A phenylalanine set in a helix offers a binder a flat, oily ring to lean on. One such ring lies at the site explored here, on a bacterial transcriptional regulator of the HxlR family.

Target sequence: MNHEKIYNCPIEASISLIGGKYKVFILFHLTNQTLRFNELQKFIPKATPKMLTQQLRELERDGLITRTVYPVVPPKTEYSLTESGESLLPVLNVLYNWGENYIANGFNGLSVTPS

Starting antibody Fv: VH: EVQLVESGGGLVQPGGSLRLSCAASGFTFSSSLMNWVRQAPGKGLEWVGEIRPEFLSYTTHYAESVKGRFTISRDDSKNSLYLQMNSLKTEDTAVYYCARLPFFFDSDGNNGNKKYPWGQGTTVTVSS VL: DIVMTQTPLSLSVTPGQPASISCKSSQSVERKYGGKFLNWVLQKPGQSPQRLIYEISNRDSGVPDRFSGSGSGTDFTLKISRVEAEDVGVYYCMQSLKGVTFGQGTKLEIK

Co-folded model of the target and the binder:
């Protein structure tokens, strides 16, 4: 939605794709696995169902995850990474490791507090 | 110095319970995926389970052989890992190691600097 | 579950001779866009395990250059170019992509 075609720099586009309180957490949880909505809720309990749904929709719209609906009763919805989503994982891993080193060196007094 | 130290092993009867502890130092425990691995006498290494760090919701996974009987927990404020073992069987007799092992998004070779220690082990004997 | 199968399960080697250990996984332990989740672990007699090789071929800190790892996909090999007395112990391959699974172990002895 906020990902219109008006970017001044490729890094700006990259940041907008992963922006959101839970998007990176969703991507990490989907690494090497397919998860149902209720499993993602369990793993990200601070996300309201509305917020989780919204961020999943944004990730799907942006082509980073896929949503599969199975024709069973009740309906079964599963999420997994797309090829584009998987190609992002090394980038997120580098960012994670940089942040970990930054915090370990005590710069700016940052600490990790999961949402 | 990077170190993991297990404690709480001992002799217990089948059906009994035991709680193991692992004290960590010298690395960032709160961001680490922690594991329990066991080794029965004269046998190979068998993974028992893992607990993910807080940013992955402390999610746990277990080997099928222990699922429903064992519970892994952690206390990041004490740099401590725990294994609660219930309904113990004679086949649970082993040396139990705590270990930091790489996990699925952690390409440790790309960093080159992460340490993945093993503890010295604590012995659990389950016999009548 | 990813099954790791090692061969041989036992080796007896004359000092100074090479040794080779094979490890096969039931599924790829490499992620398409990076990440190689195959490790080699050594347990020396009376000691806890210690990592030798990570990401298929990288030697851990302090590991002699006579140890080398290779392979891809589902087939992996650990080689010791010249076995020394200190190399005795049990060698395990280990995957860490989906949970953790060890091979059965290969016991290396000096003849």
């Amino acid at each position: 939605m906020n990902h219109e075609k008006i970017y001044n720099c490729p890094i700006e586009a990259s940041i907008s794709l992963i922006g959101g309180k839970y998007k990176v957490f969703i991507l990490f949880h989907l690494t090497n696995q397919t998860l149902r909505f209720n499993e993602l809720q369990k793993f990200i309990p601070k996300a309201t169902p509305k917020m989780l749904t919204q961020q999943l929709r944004e990730l799907e719209r942006d082509g980073l995850i896929t949503r599969t609906v199975y024709p069973v009763v009740p309906p079964k919805t599963e999420y997994s990474l797309t090829e584009s989503g998987e190609s992002l994982l090394p980038v997120l891993n580098v960012l994670y490791n940089w942040g970990e080193n930054y915090i370990a060196n005590g710069f700016n007094g940052l600490s990790v507090t999961p949402s | 110095e990077v170190q993991l130290v297990e404690s709480g092993g001992g002799l217990v009867q089948p059906g009994g319970s035991l709680r193991l502890s692992c004290a960590a130092s010298g690395f960032t425990f709160s961001s680490s995926l922690m594991n329990w691995v066991r080794q029965a006498p004269g046998k190979g290494l068998e993974w028992v389970g893992e607990i993910r760090p807080e940013f992955l919701s402390y999610t746990t996974h277990y080997a099928e052989s222990v699922k429903g009987r064992f519970t892994i927990s952690r206390d990041d404020s004490k740099n401590s890992l725990y294994l609660q073992m219930n309904s113990l069987k004679t086949e649970d007799t082993a040396v139990y190691y705590c270990a930091r092992l790489p996990f699925f998004f952690d390409s440790d070779g790309n960093n080159g600097n992460k340490k993945y220690p093993w503890g010295q082990g604590t012995t659990v004997t389950v016999s009548s | 579950d990813i099954v790791m199968t090692q061969t041989p399960l036992s080796l007896s080697v004359t000092p100074g001779q090479p040794a080779s250990i094979s490890c096969k996984s039931s599924q790829s332990v490499e992620r398409k866009y990076g990440g190689k989740f195959l490790n080699w672990v050594l347990q020396k007699p009376g000691q806890s395990p210690q990592r030798l090789i990570y990401e298929i071929s990288n030697r851990d800190s302090g590991v002699p250059d006579r140890f080398s790892g290779s392979g891809s996909g589902t087939d992996f090999t650990l080689k010791i170019s010249r076995v020394e007395a200190e190399d005795v112990g049990v060698y395990y391959c280990m995957q860490s992509l989906k949970g953790v699974t060890f091979g059965q172990g290969t016991k290396l002895e000096i003849k």

That ring is Phe28. Target residues carry no prefix, while the antibody's heavy and light chains are marked H: and L: and numbered sequentially. All structures are computed, and every statement about binding is a prediction from a modeled interface, not a measurement.

Each round mutates the reference, the best design so far. The first reference is the starting Fv, which has no reliable placement on the target.

## Round 1: Two changes in CDR-H3

H:Phe104 to Ile with H:Asp106 to Val is predicted to improve binding. The Fv now finds a defined pose, with H:Ile104 against Thr31 and H:Val106 against Asn93. Compact, nonpolar side chains may help the loop settle, though neither mutation can be credited alone. Both enter the reference.

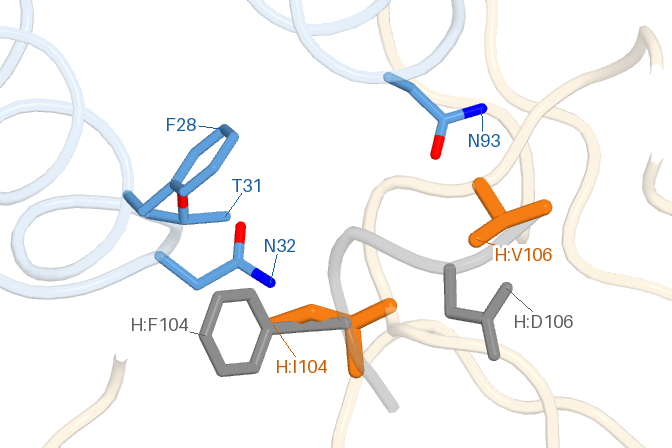
H:Phe104 to Ile and H:Asp106 to Val near Thr31 and Asn93, with old side chains gray, new ones orange and target residues blue. Dashes in these pictures mark polar contacts in a single prediction; the discussion ignores those that don't recur across predictions.

## Round 2: Charges in CDR-H2 and CDR-L1

With H:Leu56 to Asp and L:Tyr33 to Lys, predicted binding is greatly reduced. The leucine rested on Phe28 and His29, the tyrosine hydrogen-bonded to Glu83, and the variant has no dependable pose. Burying a carboxylate beside Phe28 is a plausible cost. The reference stands.

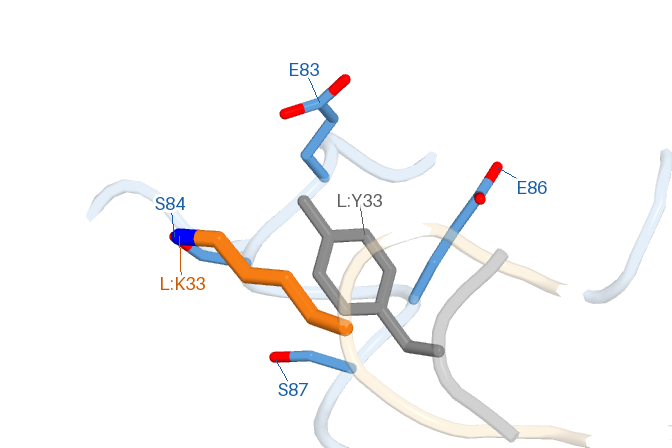
L:Tyr33 to Lys beside Glu83, Glu86 and Ser87.

## Round 3: A charge reversal and a leucine

H:Arg52 to Asp plus L:Tyr33 to Leu is predicted to impair binding severely. The CDR-H2 arginine only grazed Gln33, while the tyrosine lay against Glu83 and Ser87. No clear pose remains to show which loss matters, and both mutations are dropped.

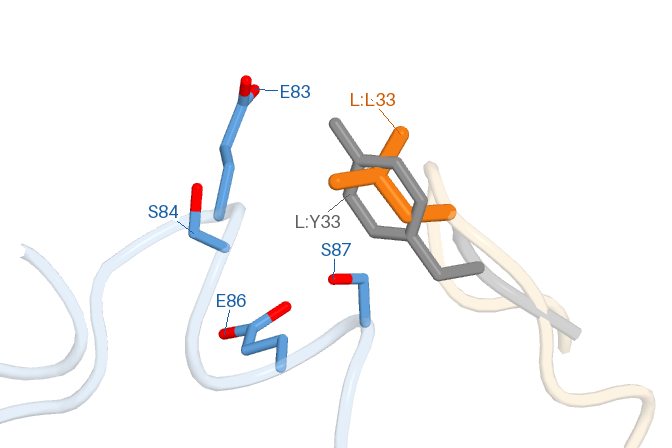
L:Tyr33 to Leu near Glu83 and Ser87.

## Round 4: Serine and histidine

H:Val106 to Ser and L:Tyr33 to His leave predicted binding about unchanged. Serine merely brushes Asn93 and Asn97. Histidine gives up the Glu83 hydrogen bond but lies against Glu86 and Ser87, hinting that a ring may be enough here. The reference stays.

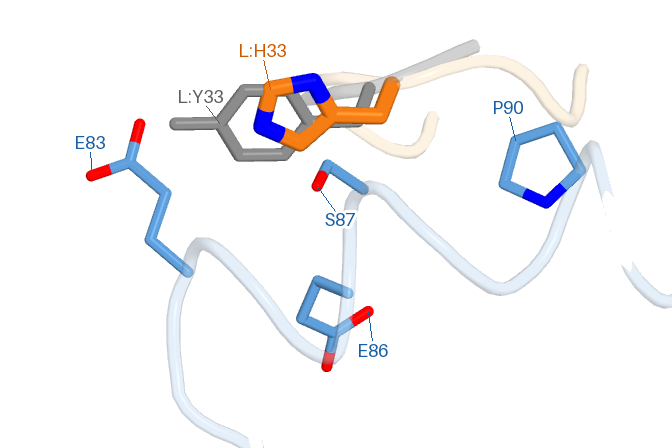
L:Tyr33 to His with Glu83, Glu86 and Ser87.

## Round 5: CDR-H1 and CDR-H3

The predicted effect of H:Ser30 to Asp, H:Phe105 to Asn and H:Asp108 to Leu is negative, and the pose becomes uncertain. Of the original three residues, only H:Phe105 had a firm contact, with Phe28, so losing its ring is the likeliest cause. None is kept.

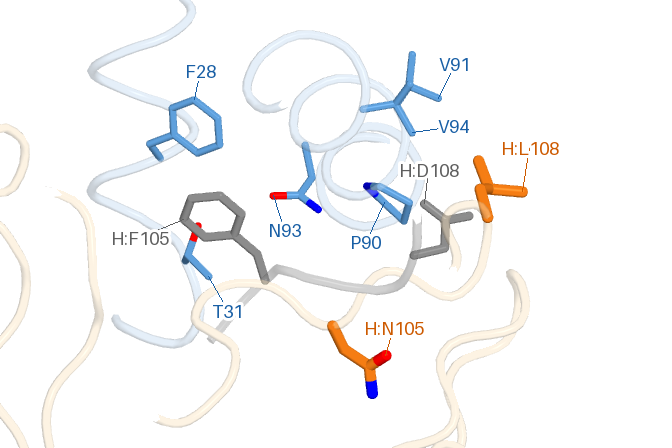
H:Phe105 to Asn and H:Asp108 to Leu near Phe28, Thr31 and Asn93.

## Round 6: A threonine and two glycines

Predicted binding is greatly improved by H:Ser107 to Thr, H:Asp108 to Gly and H:Lys114 to Gly, all in CDR-H3. Where serine skimmed Asn93, threonine hydrogen-bonds to it through both backbone and side chain. Neither glycine holds a contact, so the lysine's bonds to Asn97 and Glu100 disappear.

The pose also shifts. H:Arg100 gains a hydrogen bond to Tyr96, H:Ile104 reaches Phe28 and H:Phe105 reaches Leu92, while H:Ser31 leaves Glu100 and H:Val106 leaves Asn93. The glycines may let the loop reseat, but the credit belongs to the trio, which joins the reference.

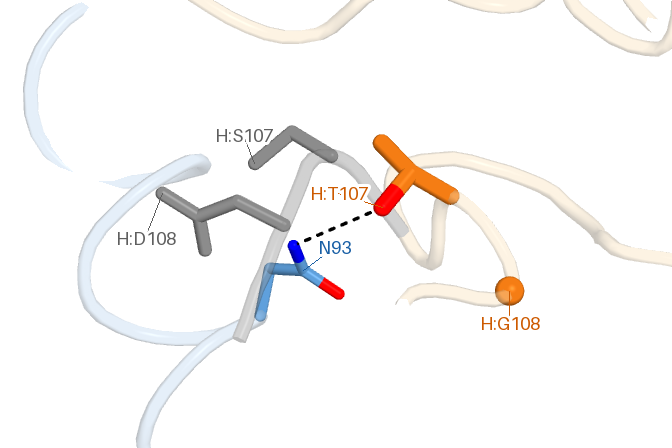
H:Ser107 to Thr and H:Asp108 to Gly beside Asn93, with the old binder overlaid on the new pose.

## Round 7: Small changes in three loops

H:Glu54 to Asp, H:Asn111 to Gln and L:Gly34 to Ser are together predicted to impair binding. Glutamine loses the asparagine's hold on Asn101. The new serine meets Leu89, but L:Arg31 loses that contact and H:Thr107 loses its backbone bond to Asn93. Even conservative swaps seem able to unsettle other residues, and these are discarded.

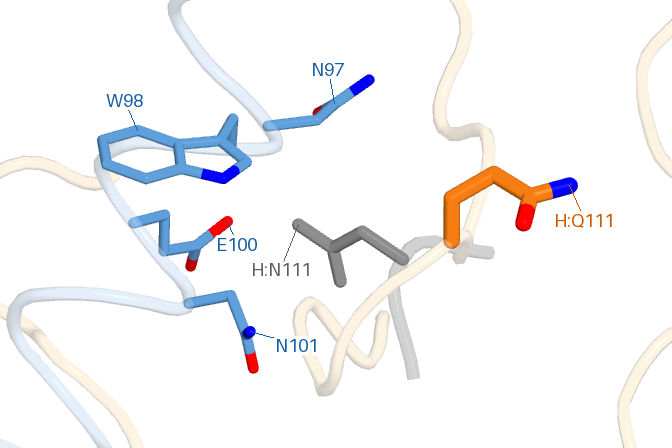
H:Asn111 to Gln near Asn97, Glu100 and Asn101.

## Round 8: Three aromatic side chains

For H:Ser57 to Trp, H:Gly109 to Tyr and L:Arg31 to Tyr, the predicted effect is strongly negative. The serine hydrogen-bonded to the Phe43 backbone, and the arginine bonded to Asn32 and paired with Glu86. Bulky rings probably cannot replace these polar links. No credible pose emerges, so the reference holds.

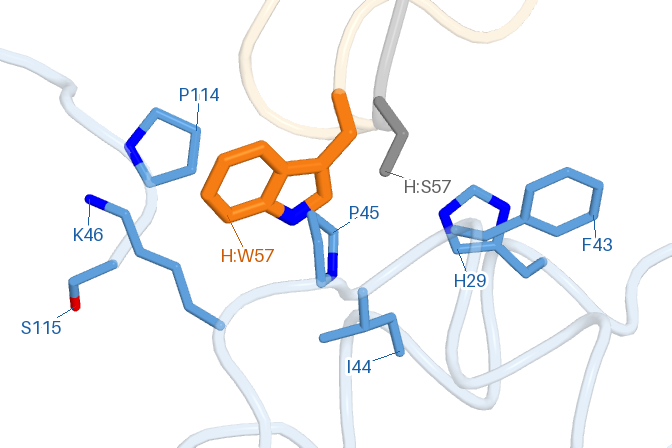
H:Ser57 to Trp near His29, Phe43 and Lys46.

## Round 9: Two hydroxyls

H:Phe103 to Tyr and H:Phe105 to Tyr sharply reduce predicted binding. H:Phe103 touched Phe28 and Tyr96, while H:Phe105 nestled among Phe28, Thr31, Leu89, Leu92 and Asn93. These largely nonpolar surroundings may have no place for a hydroxyl. The variant lacks a settled pose and is set aside.

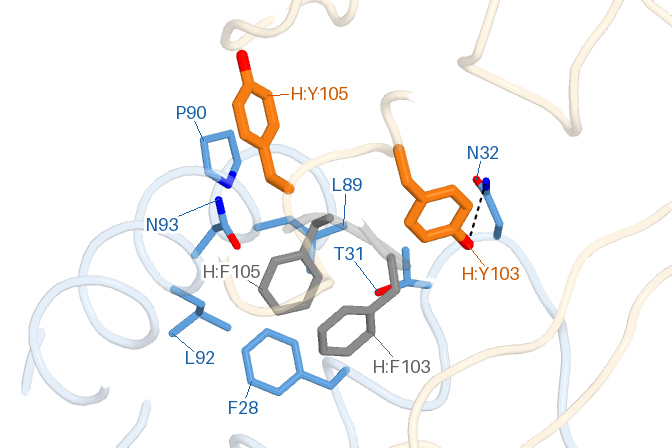
H:Phe103 to Tyr and H:Phe105 to Tyr with Phe28, Leu89 and Leu92.

## Round 10: Threonine at H:105

On its own, H:Phe105 to Thr is predicted to impair binding heavily. The Fv again cannot be placed reliably, and this time one mutation is responsible. Threonine is presumably too short to fill the pocket between Phe28 and Leu92. Phenylalanine stays.

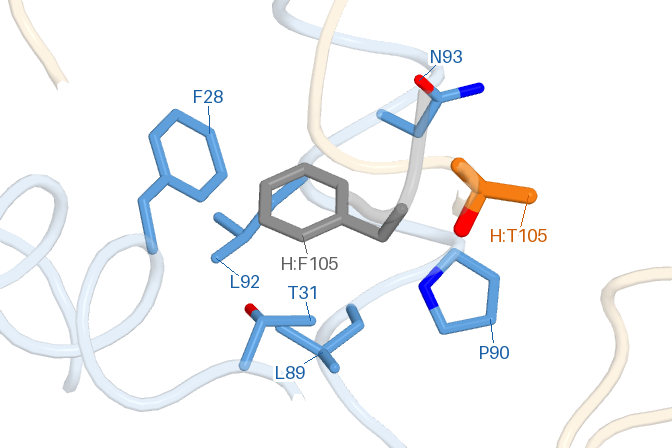
H:Phe105 to Thr among Phe28, Thr31, Leu89 and Leu92.

## Round 11: Leucine at H:107

H:Thr107 to Leu has a large negative predicted effect. Both of its hydrogen bonds to Asn93 vanish, along with the contacts of H:Arg100 with Tyr96, H:Ile104 with Phe28 and H:Phe105 with Leu89. Threonine appears to pin the wider loop in place, and it is retained.

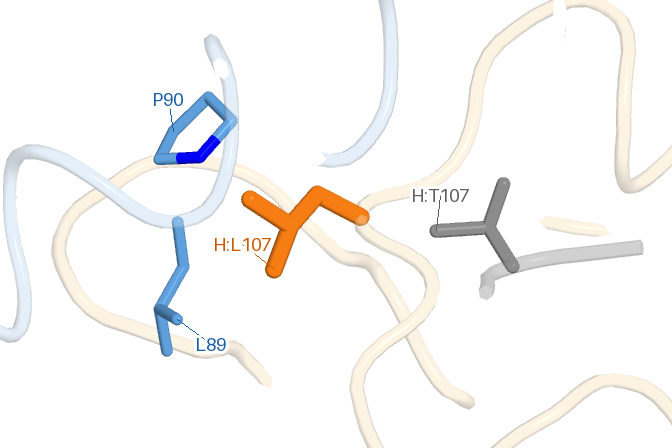
H:Thr107 to Leu near Leu89 and Pro90, with the old binder overlaid on the new pose.

## Round 12: A serine and two aspartates

Predicted binding is much reduced by H:Thr107 to Ser, H:Asn111 to Asp and H:Tyr116 to Asp. The pose moves, the first two positions release Asn93 and Asn101, and H:Arg100 parts from Tyr96 and Glu100. Serine also engaged Asn93 poorly before round 6, so threonine's methyl may help orient it, though the added charges could share the blame. Nothing carries forward.

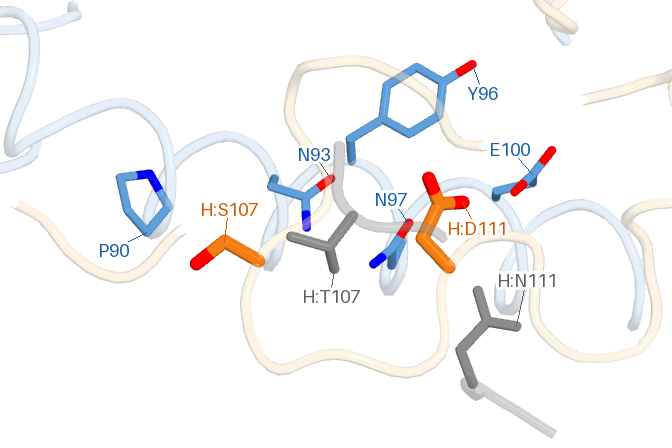
H:Thr107 to Ser and H:Asn111 to Asp near Asn93 and Glu100, with the old binder overlaid on the new pose.

## Round 13: Leucine at H:106

After H:Val106 to Leu, predicted binding is essentially unchanged. Leucine keeps valine's contact with Tyr96 and adds Phe28 and Asn93, yet touching more of the target brings no evident benefit. Valine remains.

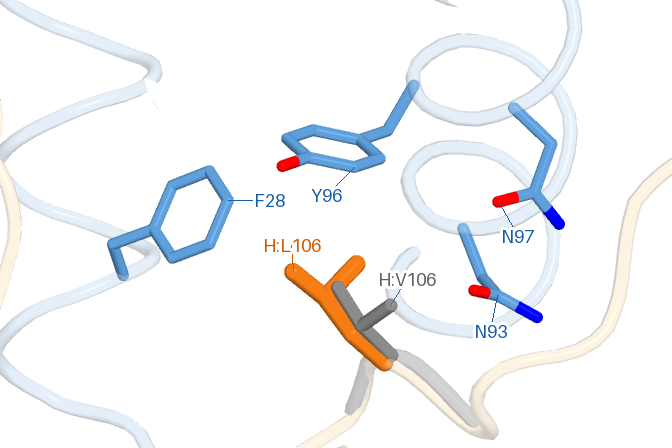
H:Val106 to Leu beside Phe28, Asn93 and Tyr96.

## Round 14: Isoleucine in CDR-H2

H:Thr59 to Ile is predicted to improve binding. Both residues sit against Phe43, but trading a hydroxyl for hydrocarbon probably suits that ring better. H:Glu54 also gains a contact with Pro114. This becomes the reference.

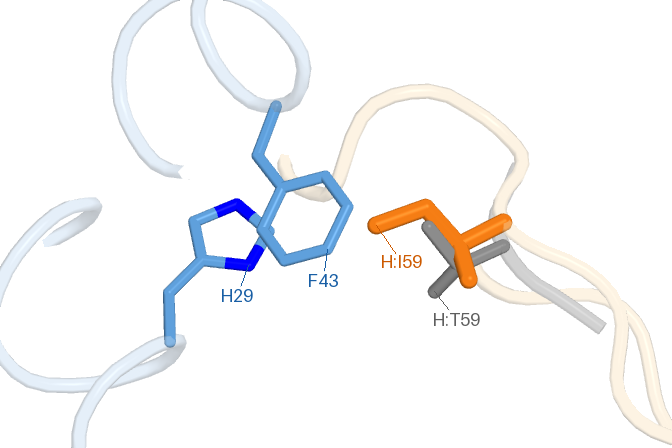
H:Thr59 to Ile near His29 and Phe43.

## Round 15: Phenylalanine in CDR-L1

The predicted effect of L:Tyr33 to Phe is roughly neutral. The Glu83 hydrogen bond goes, while the ring still covers Glu83, Glu86 and Ser87. As in round 4, that bond looks dispensable. The reference keeps tyrosine.

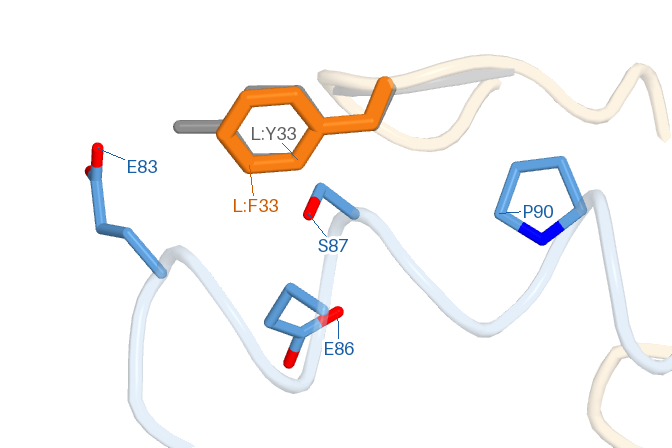
L:Tyr33 to Phe with Glu83, Glu86 and Ser87.

## Round 16: Alanine and tyrosine

Combining H:Ile59 to Ala with H:Phe105 to Tyr greatly reduces predicted binding. Alanine hardly reaches Phe43. Tyrosine gains a backbone hydrogen bond to Asn93 but loses Phe28 and Leu92, and H:Thr107 drops a bond to Asn93. Poorer packing at either position could explain the result, and neither mutation is adopted.

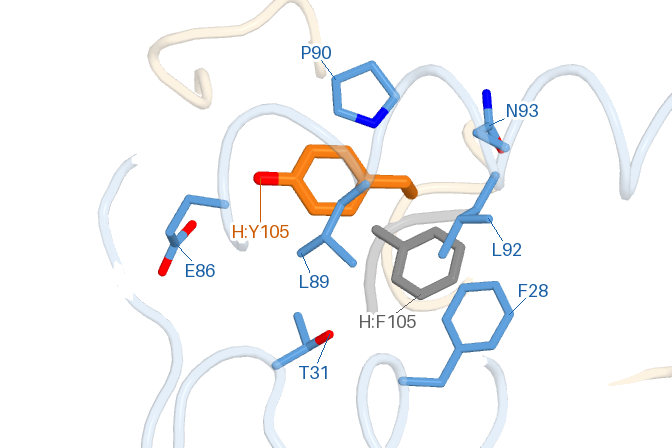
H:Phe105 to Tyr among Phe28, Leu89, Leu92 and Asn93.

## Round 17: Methionine and valine

H:Phe105 to Met with L:Gly34 to Val is predicted to impair binding substantially. Methionine keeps Phe28, Thr31 and Leu89 but misses Leu92 and Asn93, while valine moves against Leu89. H:Arg100 loses its Tyr96 bond and H:Thr107 its backbone bond to Asn93. A flexible chain may be a poor substitute for the ring, or valine may crowd the site. Both are rejected.

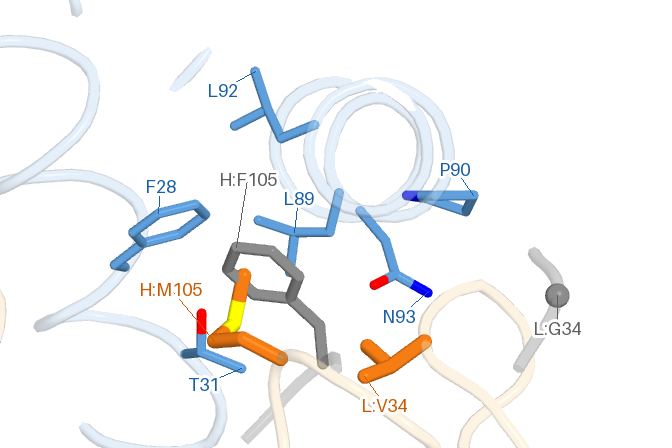
H:Phe105 to Met and L:Gly34 to Val near Phe28, Leu89 and Leu92.

## What this target wants

The best design is the reference from round 14, with predicted binding greatly improved over the start. It carries H:Thr59 to Ile, H:Phe104 to Ile, H:Asp106 to Val, H:Ser107 to Thr, H:Asp108 to Gly and H:Lys114 to Gly.

Final sequence: VH: EVQLVESGGGLVQPGGSLRLSCAASGFTFSSSLMNWVRQAPGKGLEWVGEIRPEFLSYITHYAESVKGRFTISRDDSKNSLYLQMNSLKTEDTAVYYCARLPFIFVTGGNNGNGKYPWGQGTTVTVSS VL: DIVMTQTPLSLSVTPGQPASISCKSSQSVERKYGGKFLNWVLQKPGQSPQRLIYEISNRDSGVPDRFSGSGSGTDFTLKISRVEAEDVGVYYCMQSLKGVTFGQGTKLEIK

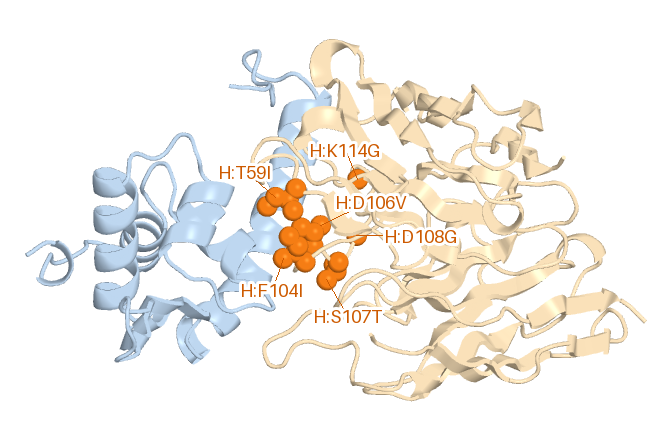
The final complex, with the target pale blue, the binder pale orange and side chains that differ from the start as orange spheres.

The predictions favor a nonpolar core around Phe28, built from H:Phe55, H:Leu56, H:Ile104 and especially H:Phe105, which reaches across to Leu89 and Leu92. H:Ile59 adds a hydrophobic partner for Phe43. Around that core they favor well-placed polar links: H:Thr107 to Asn93, H:Arg100 to Tyr96 and Glu100, and L:Arg31 to Asn32 and Glu86. Glycines at H:108 and H:114 accompany this arrangement, though neither is tested alone.

There is some latitude at H:106, and L:33 accepts several kinds of ring. The predictions argue against replacing H:Phe105 or H:Thr107. More tentatively, since the evidence comes from combined mutations, they also disfavor new acidic or bulky aromatic residues in CDR-H2 and larger residues at L:Gly34.